A helix-borne tryptophan marks one side of the binding site on the target, DNA-directed RNA polymerases I, II, and III subunit RPABC3 from leotiomyceta. The rest of the site spreads across strands and loops.

Target sequence: MSDPLLFDDTFTITAINSQKYDRVSRLSCTSSDSVTTFTLDINSELYPCAVGESVSMALASTLSLDGKEATGAKASWREVGAGEQTLANDYDYVCHGKVYRFEEAATQGNMAVFVSFGGLLLYLEGPYKKLAPLRIDYVYLLLKK

Starting minibinder, 93 residues: GNMDDALLFDKNGVFVYMMGDSNLDADDPDSLDELEKYLAEIIATFNPKTKLFDVEVFFNGKKIKEFKDKTADEAEKLFDEGRKEFEKFLKSQ

Predicted complex (target, then binder):
């Protein structure tokens, strides 16, 4: 995938499971070639999903186009009012969190990446070559349909 | 549990600050378990006609406060105040 993305792929939603809270669902998603999968806790009020839908998912280190400017949580308030363009403008659901763990996955040649978004968890598993750009660091999750 | 936070937003001008108490632990193989009970949300919704925000505060899925017609600066202060209040509540548990 091109800059500034650390990871980008297209997935099909294969399952949606309820969590303890009505506002949170856990998605299960598989890439079209079936070599990459993720589960993700989402705010289902803001991002309604259905099994069988296609979703593009990306992970980015910054929202700035061409890396000139960091756009943290507070910067987003002002960008809406100012009309400034960021990577977030191309997506429907954007969440800022932290990669906190890597593991070698049970599938040979795969690794697993764990990200937390305020306690809403992403588990991403796939070939290590696809996941190698990721580090223990903050990331943005970007979803679109 | 461990406290963590996230900013969520969409292209329609909805901004959500979330804070949860989870059993997240990098050394625990069960760290992918569900959120704990105390999910807190502060939601700011931008009105493109007025250029102002409406702010809603949720605790455990129930709205407990709302504020209308806030500037970006005022909404930011409400987020900061709400975050501090939720952090104090979670520590007292």
């Amino acid at each position: 995938m091109s800059d500034p993305l650390l990871f980008d792929d297209t997935f099909t939603i294969t399952a949606i499971n309820s969590q303890k809270y009505d506002r949170v669902s856990r998605l299960s998603c598989t890439s079209s070639d079936s070599v990459t999968t993720f589960t993700l806790d989402i705010n289902s009020e803001l991002y309604p999903c259905a099994v069988g839908e296609s979703v593009s998912m990306a992970l980015a280190s910054t929202l700035s186009l061409d890396g000139k400017e960091a756009t943290g949580a507070k910067a987003s308030w002002r960008e809406v009012g100012a009309g400034e363009q960021t990577l977030a403008n191309d997506y429907d659901y954007v969440c800022h969190g932290k990669v906190y763990r890597f593991e070698e996955a049970a599938t040979q040649g795969n690794m697993a990446v764990f990200v937390s978004f305020g306690g809403l968890l992403l588990y991403l598993e796939g070939p290590y070559k696809k996941l190698a750009p990721l580090r223990i660091d903050y990331v943005y999750l970007l979803l679109k349909k | 549990g461990n406290m963590d936070d996230a900013l969520l937003f969409d292209k329609n001008g909805v901004f959500v600050y979330m804070m949860g108490d989870s059993n997240l632990d990098a050394d625990d193989p069960d760290s992918l378990d569900e959120l704990e009970k105390y999910l807190a949300e502060i939601i700011a919704t931008f009105n493109p006609k007025t250029k102002l925000f409406d702010v809603e505060v949720f605790f455990n899925g129930k709205k407990i406060k709302e504020f209308k017609d806030k500037t970006a600066d005022e909404a930011e202060k409400l987020f900061d105040e709400g975050r501090k209040e939720f952090e104090k509540f979670l520590k007292s548990q």

The binder's first strand pairs with target Val94 and His96, its helix lies against target Trp77, and a long loop reaches target Tyr21 and Phe114. All structures and effects on binding are computed estimates, with no experimental test behind them. Each variant is made from the best design so far and compared with it, and its replacements are carried forward only where stated.

## Variant 1

Binder Asp4, which hydrogen-bonds to target Ser116 and rests on Gly118, is changed to Leu. The modelled interface holds steady. Leucine keeps the Gly118 contact but cannot form the hydrogen bond, which appears dispensable here.

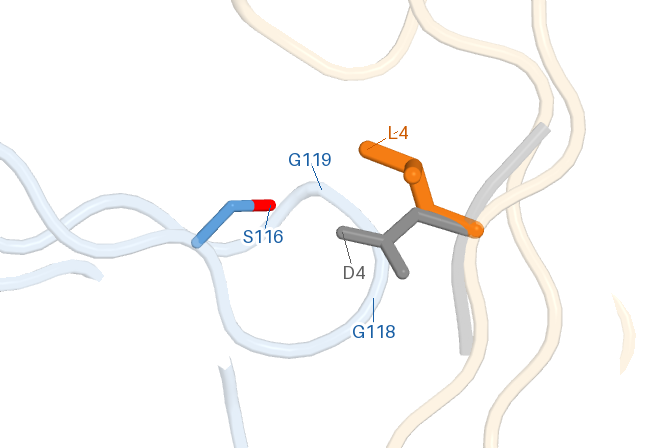
Asp4 to Leu, with the old side chain in gray, the new one in orange, and target Ser116, Gly118 and Gly119 in blue. These views use one predicted model apiece and draw its polar contacts as dashes; the discussion ignores those that don't recur across predictions.

## Variant 2

Val14 to Gly removes a side chain of the binder's second strand that touches target Leu46. This leaves the modelled interface about level. Glycine makes no lasting target contact, suggesting that the valine contributes little.

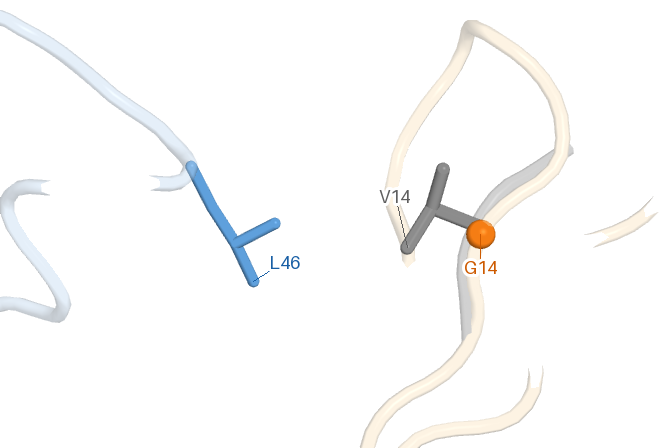
Val14 to Gly beside target Leu46.

## Variant 3

Ser31 to Leu is paired with Glu41 to Thr. The binder's loop serine grazes target Leu121, while its strand glutamate forms a salt bridge with target Arg23 and a hydrogen bond with Asn43. The modelled interface deteriorates. The binder cannot be placed reliably, so loss of the polar contacts is only a possible cause.

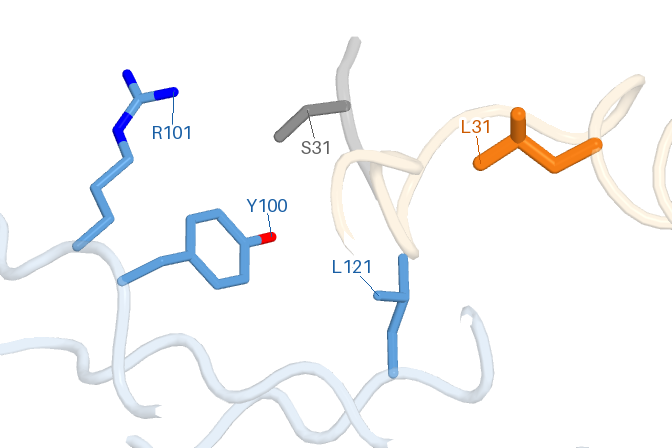
Ser31 to Leu, overlaid on the earlier design's pose, near target Tyr100, Arg101 and Leu121.

## Variant 4

In the binder's helix, Ala75 sits against target Trp77 and is changed to Val. The modelled interface improves, and Val75 is carried forward. Valine meets the same tryptophan, which binder Leu7 now also reaches. The larger nonpolar side chain probably covers the indole ring more fully.

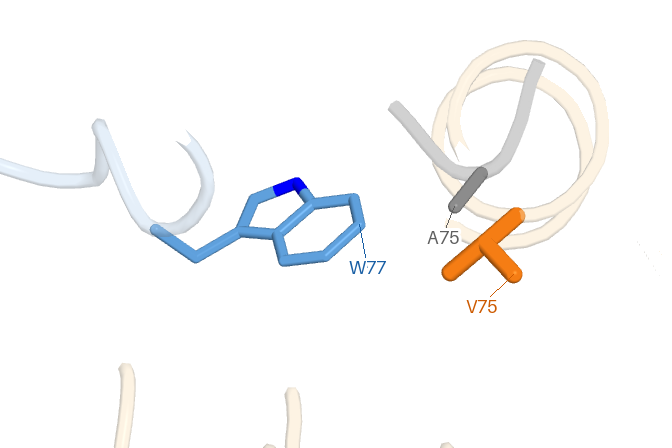
Ala75 to Val against target Trp77.

## Variant 5

Leu8 to Phe enlarges a first-strand binder residue that contacts target Leu46 and Cys95. The modelled interface neither improves nor deteriorates. The ring reaches target Tyr93, Cys95, Phe117 and Leu120, so this hydrophobic patch seems to accept extra bulk without rewarding it.

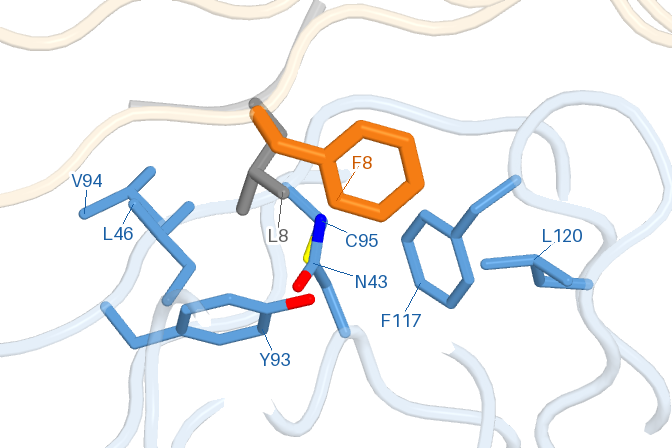
Leu8 to Phe among target Leu46, Tyr93, Cys95, Phe117 and Leu120.

## Variant 6

Glu36 to Pro alters a binder loop residue that brushes target Lys20 and Tyr21, and Phe79 to Trp alters a helix residue lying on target Trp77. The modelled interface improves greatly, and both replacements are kept. Pro36 settles on target Gly119, while Trp79 stays against the target tryptophan. Proline may stiffen the loop and the broader ring may pack better, but their contributions cannot be separated.

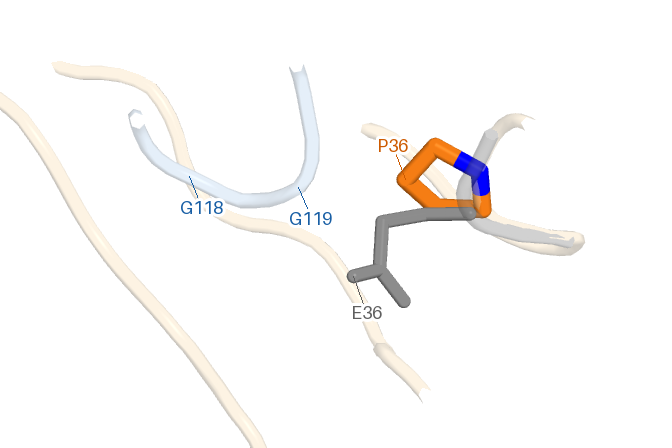
Glu36 to Pro beside target Gly118 and Gly119.

## Variant 7

Binder Asp10, a first-strand residue in marginal contact with target Leu46 and Asp92, is changed to Lys. The modelled interface fares much as before. Lysine lies along target Leu46 and Tyr47, but binder Leu8 and Val14 lose touch with Leu46, possibly cancelling the gain.

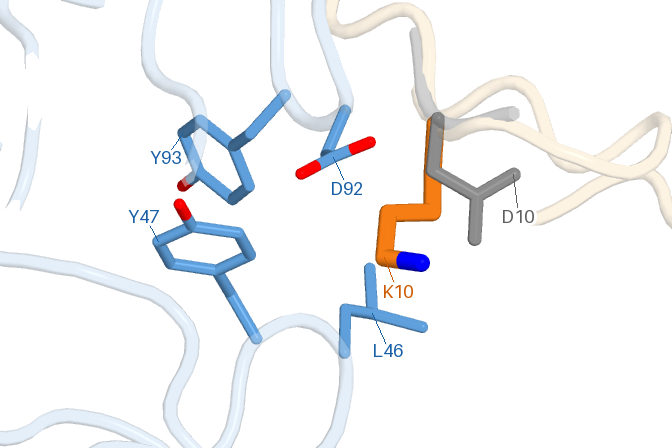
Asp10 to Lys near target Leu46, Tyr47, Asp92 and Tyr93.

## Variant 8

The binder's first strand receives Asp5 to Glu and Leu8 to Ala. The aspartate skims target His96 and Gly118, and the leucine contacts target Asn43, Leu46, Tyr93 and Cys95. There is little net change in the modelled interface. Glu5 remains peripheral and Ala8 still reaches target Tyr93 and Cys95, suggesting that position 8 needs little bulk.

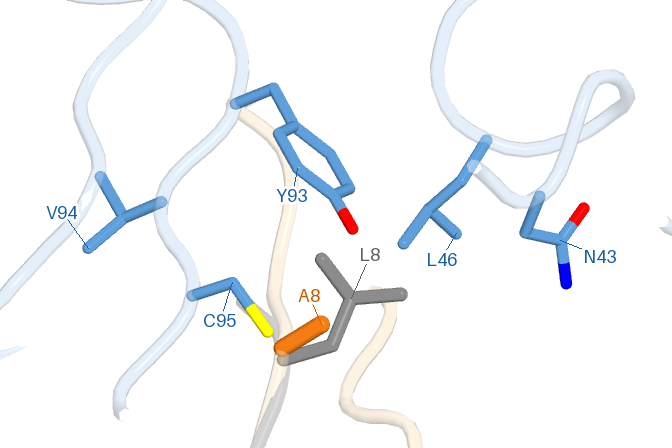
Leu8 to Ala with target Asn43, Leu46, Tyr93 and Cys95.

## Variant 9

Leu7 to Ala comes with Asp27 to Tyr. The binder's leucine touches target Ala73 and Trp77 and pairs with the His96 backbone, while its loop aspartate just reaches target Arg101. Together they make the modelled interface deteriorate.

Ala7 keeps the pairing but loses Trp77. Tyr27 meets target Phe114 and Leu121 and bonds through its backbone to Arg101, while binder Leu32 leaves target Tyr100 and Arg101. Either the smaller strand residue or the altered loop packing could be responsible.

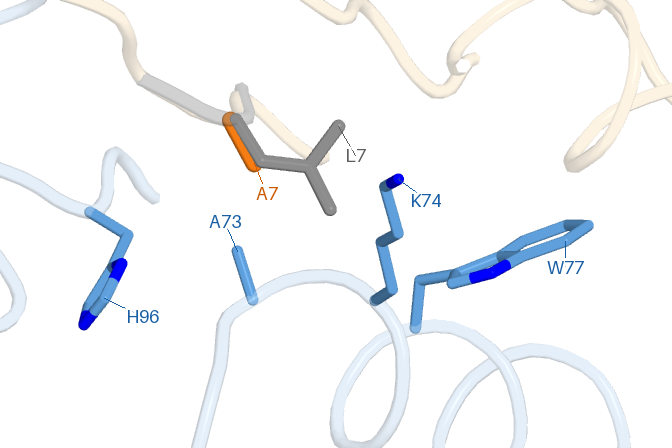
Leu7 to Ala near target Ala73, Trp77 and His96.

## Variant 10

This variant combines Gly20 to Gln and Leu32 to Trp. The binder's glycine shares a backbone hydrogen bond with target Gly118, and its loop leucine contacts target Tyr100, Arg101 and Phe114. The modelled interface deteriorates.

Gln20 hydrogen-bonds to target Tyr21 and Gly118, and Trp32 extends to target Val115, Ser116 and Leu121. Binder Asp4 loses its bonds to target Ser116, Gly118 and Gly119, suggesting that one or both larger residues crowd this region.

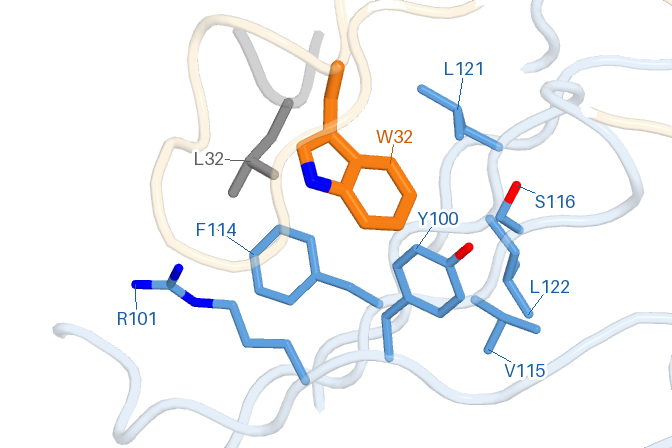
Leu32 to Trp among target Tyr100, Phe114, Ser116 and Leu121.

## Variant 11

Leu7 to Trp and Phe53 to Trp enlarge two binder strand residues that both touch target Trp77. The modelled interface stays comparable. Trp53 retains that contact, whereas Trp7 moves to target Lys74 and preserves its backbone bond to His96. Position 7 may therefore be able to trade one packing partner for another.

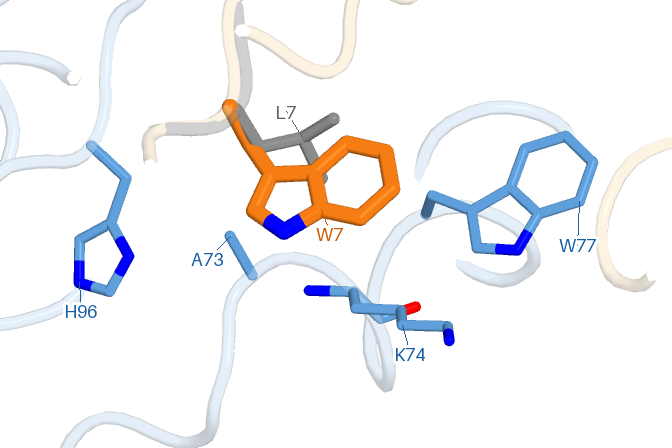
Leu7 to Trp near target Ala73, Lys74, Trp77 and His96.

## Variant 12

Asp5 to Lys accompanies Asp80 to Leu. Binder Asp5 lightly contacts target His96 and Gly118, while Asp80, in the binder's helix, forms a salt bridge with target Lys74. The modelled interface deteriorates sharply. The binder shifts position, with Lys5 still peripheral and Leu80 lacking a stable partner. Removing negative charge and adding positive charge near target Lys74 is a plausible cause, though neither replacement is tested alone.

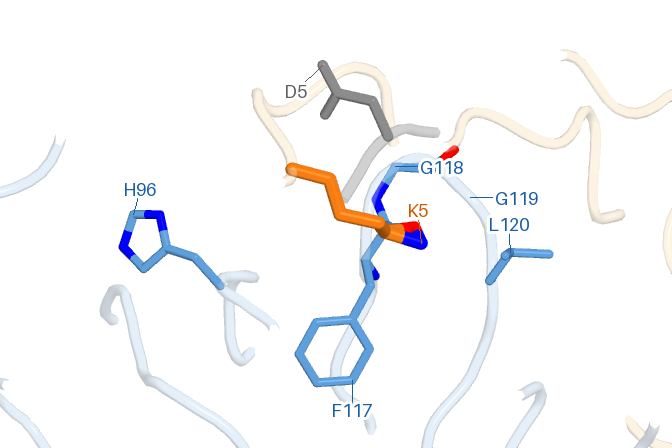
Asp5 to Lys, with the old binder overlaid on the new pose, near target His96, Phe117 and Gly118.

## Variant 13

Binder Asp10, still at the fringe of target Leu46 and Asp92, is changed to Leu. The modelled interface improves, making this the best design so far. Leu10 nestles against target Leu46 and Tyr93, and binder Ile43 also reaches Leu46, although binder Lys11 loses its bonds to target Asp92. Since lysine at position 10 brings no gain, hydrophobic fit probably matters more than removal of the acid.

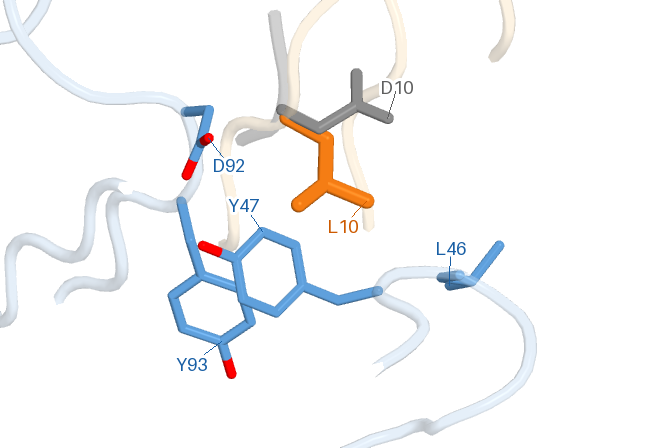
Asp10 to Leu beside target Leu46, Tyr47, Asp92 and Tyr93.

## Variant 14

Asp4 to Asn is combined with Phe58 to Leu. The binder's aspartate hydrogen-bonds to target Ser116 and the Gly119 backbone, and its fourth-strand phenylalanine lies against target Arg23. Here the modelled interface deteriorates. Asn4 only grazes target Gly118, and Leu58 has no persistent contact. The earlier tolerance of leucine at position 4 points tentatively to the missing ring.

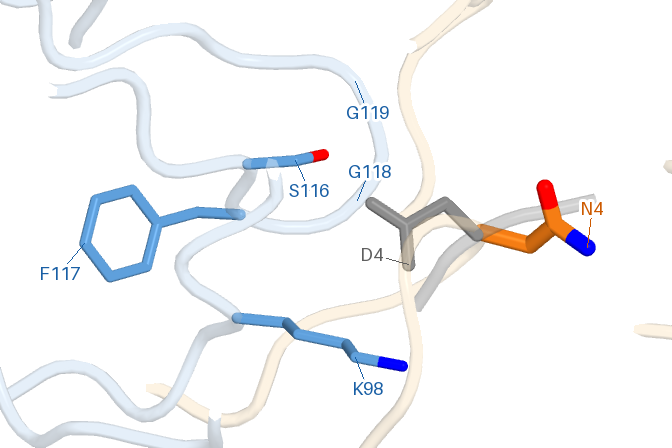
Asp4 to Asn near target Ser116, Gly118 and Gly119.

## Variant 15

Phe9 to Leu and Asp33 to Phe are made together. Binder Phe9 contacts target Leu63, Trp77, Val80 and Val94, while binder Asp33 forms a salt bridge from the loop to target Arg26. The modelled interface improves, and both replacements are carried forward.

Leu9 retains target Val80 and the backbone pairing with Val94. Phe33 covers target Phe114, Leu121 and Tyr123 and holds Arg26 through a backbone hydrogen bond. This hydrophobic packing may outweigh the lost contacts, but neither replacement is isolated.

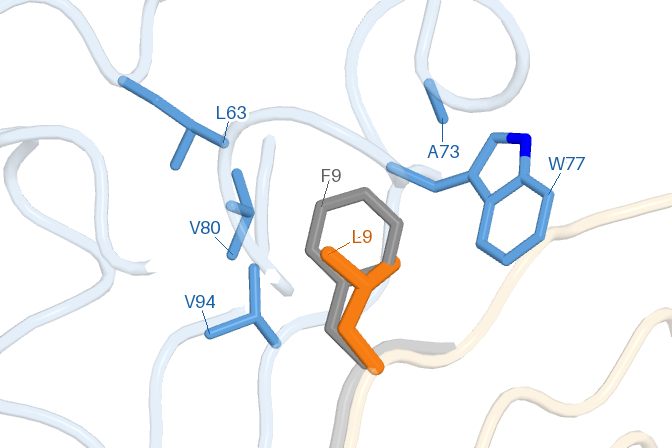
Phe9 to Leu among target Leu63, Trp77, Val80 and Val94.

## Variant 16

Leu9 to Gly is paired with Gly20 to Asn. The binder's leucine touches target Val80 and pairs with Val94, and its glycine pairs with target Gly118. A large deterioration of the modelled interface follows.

Gly9 keeps only the backbone bond. Asn20 touches target Gly119 and bonds to Gly118 through its side chain instead of its backbone. Lost packing and a more flexible strand at position 9, crowding at position 20, or both could account for the result.

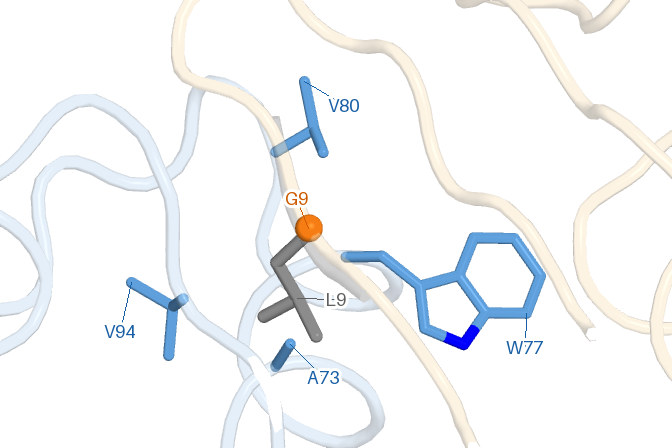
Leu9 to Gly near target Trp77, Val80 and Val94.

## Variant 17

Binder Phe58, whose ring rests on target Arg23, is changed to Asp. The modelled interface deteriorates. Asp58 forms a salt bridge with the arginine, while binder Asp4 loses its bonds to target Ser116 and Gly118. Together with the Leu58 variant, this suggests that an aromatic face suits the arginine, perhaps through a cation–π interaction.

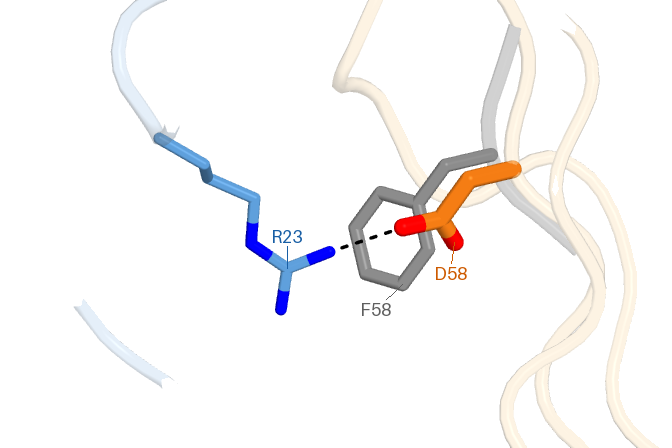
Phe58 to Asp beside target Arg23.

## Variant 18

Glu41 to Gln neutralizes the binder's partner for target Arg23 and Asn43, and Phe53 to Tyr adds a hydroxyl to a ring touching target Trp77. Overall, the modelled interface holds level. Gln41 keeps the Asn43 hydrogen bond and Tyr53 stays on the tryptophan, so the salt bridge to Arg23 seems expendable.

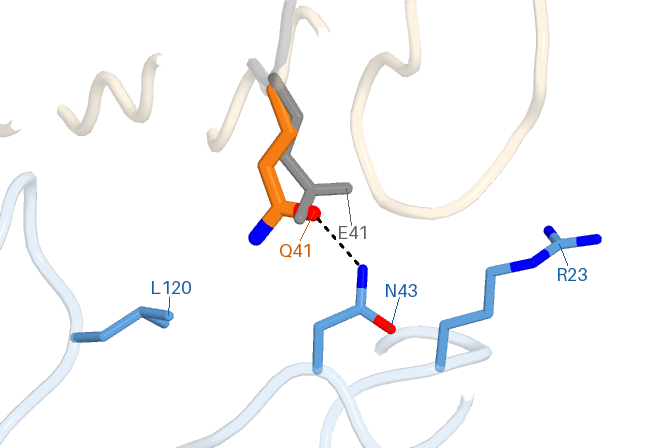
Glu41 to Gln with target Arg23, Asn43 and Leu120.

## Variant 19

Lys37 to Glu reverses the charge of a binder loop residue whose backbone hydrogen-bonds to target Tyr21. The modelled interface is essentially unchanged. The bond persists, as expected for a contact that does not use the side chain.

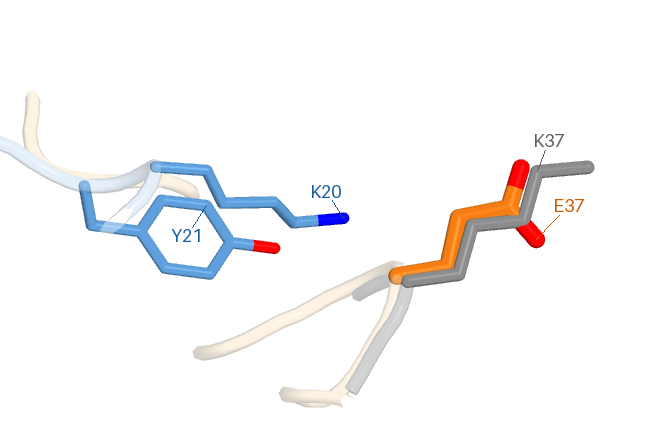
Lys37 to Glu near target Lys20 and Tyr21.

## The overall best design

Variant 15 is the best overall, and its modelled interface is confidently predicted and greatly improved over the start. It carries Phe9 to Leu, Asp10 to Leu, Asp33 to Phe, Glu36 to Pro, Ala75 to Val and Phe79 to Trp.

Final sequence: GNMDDALLLLKNGVFVYMMGDSNLDADDPDSLFELPKYLAEIIATFNPKTKLFDVEVFFNGKKIKEFKDKTADEVEKLWDEGRKEFEKFLKSQ

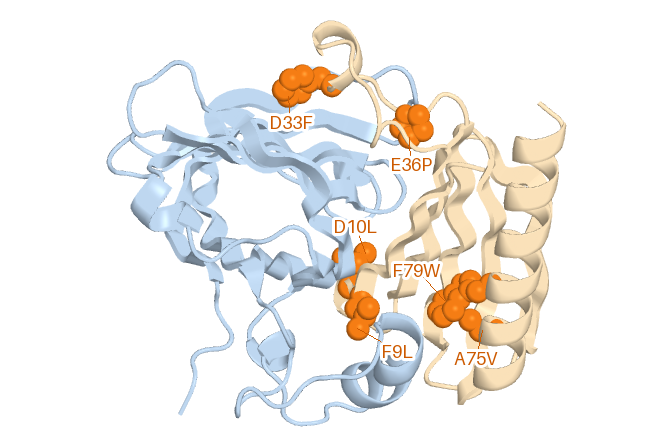
The final complex, with the target in pale blue, the binder in pale orange and side chains that differ from the start as orange spheres.

The predictions favor a binder that pairs its first strand with target Val94 and His96 and builds nonpolar contacts around it. The clearest preferences are valine at binder position 75 against target Trp77, leucine at 10 against target Leu46 and Tyr93, and phenylalanine at 58 against target Arg23. Binder Pro36 with Trp79, and Leu9 with Phe33, are favored as pairs, placing a larger ring on the target tryptophan and another on the patch around target Phe114. Binder positions 8, 14 and 37 appear permissive.

On the less certain evidence of paired replacements, the predictions also favor substantial hydrophobic side chains at binder positions 7 and 9, glycine at 20, and an acid at 80 facing target Lys74. They argue against stripping those strand residues, crowding the target loop at Gly118, making the binder more positive near target Lys74, or trading the ring at 58 for a salt bridge.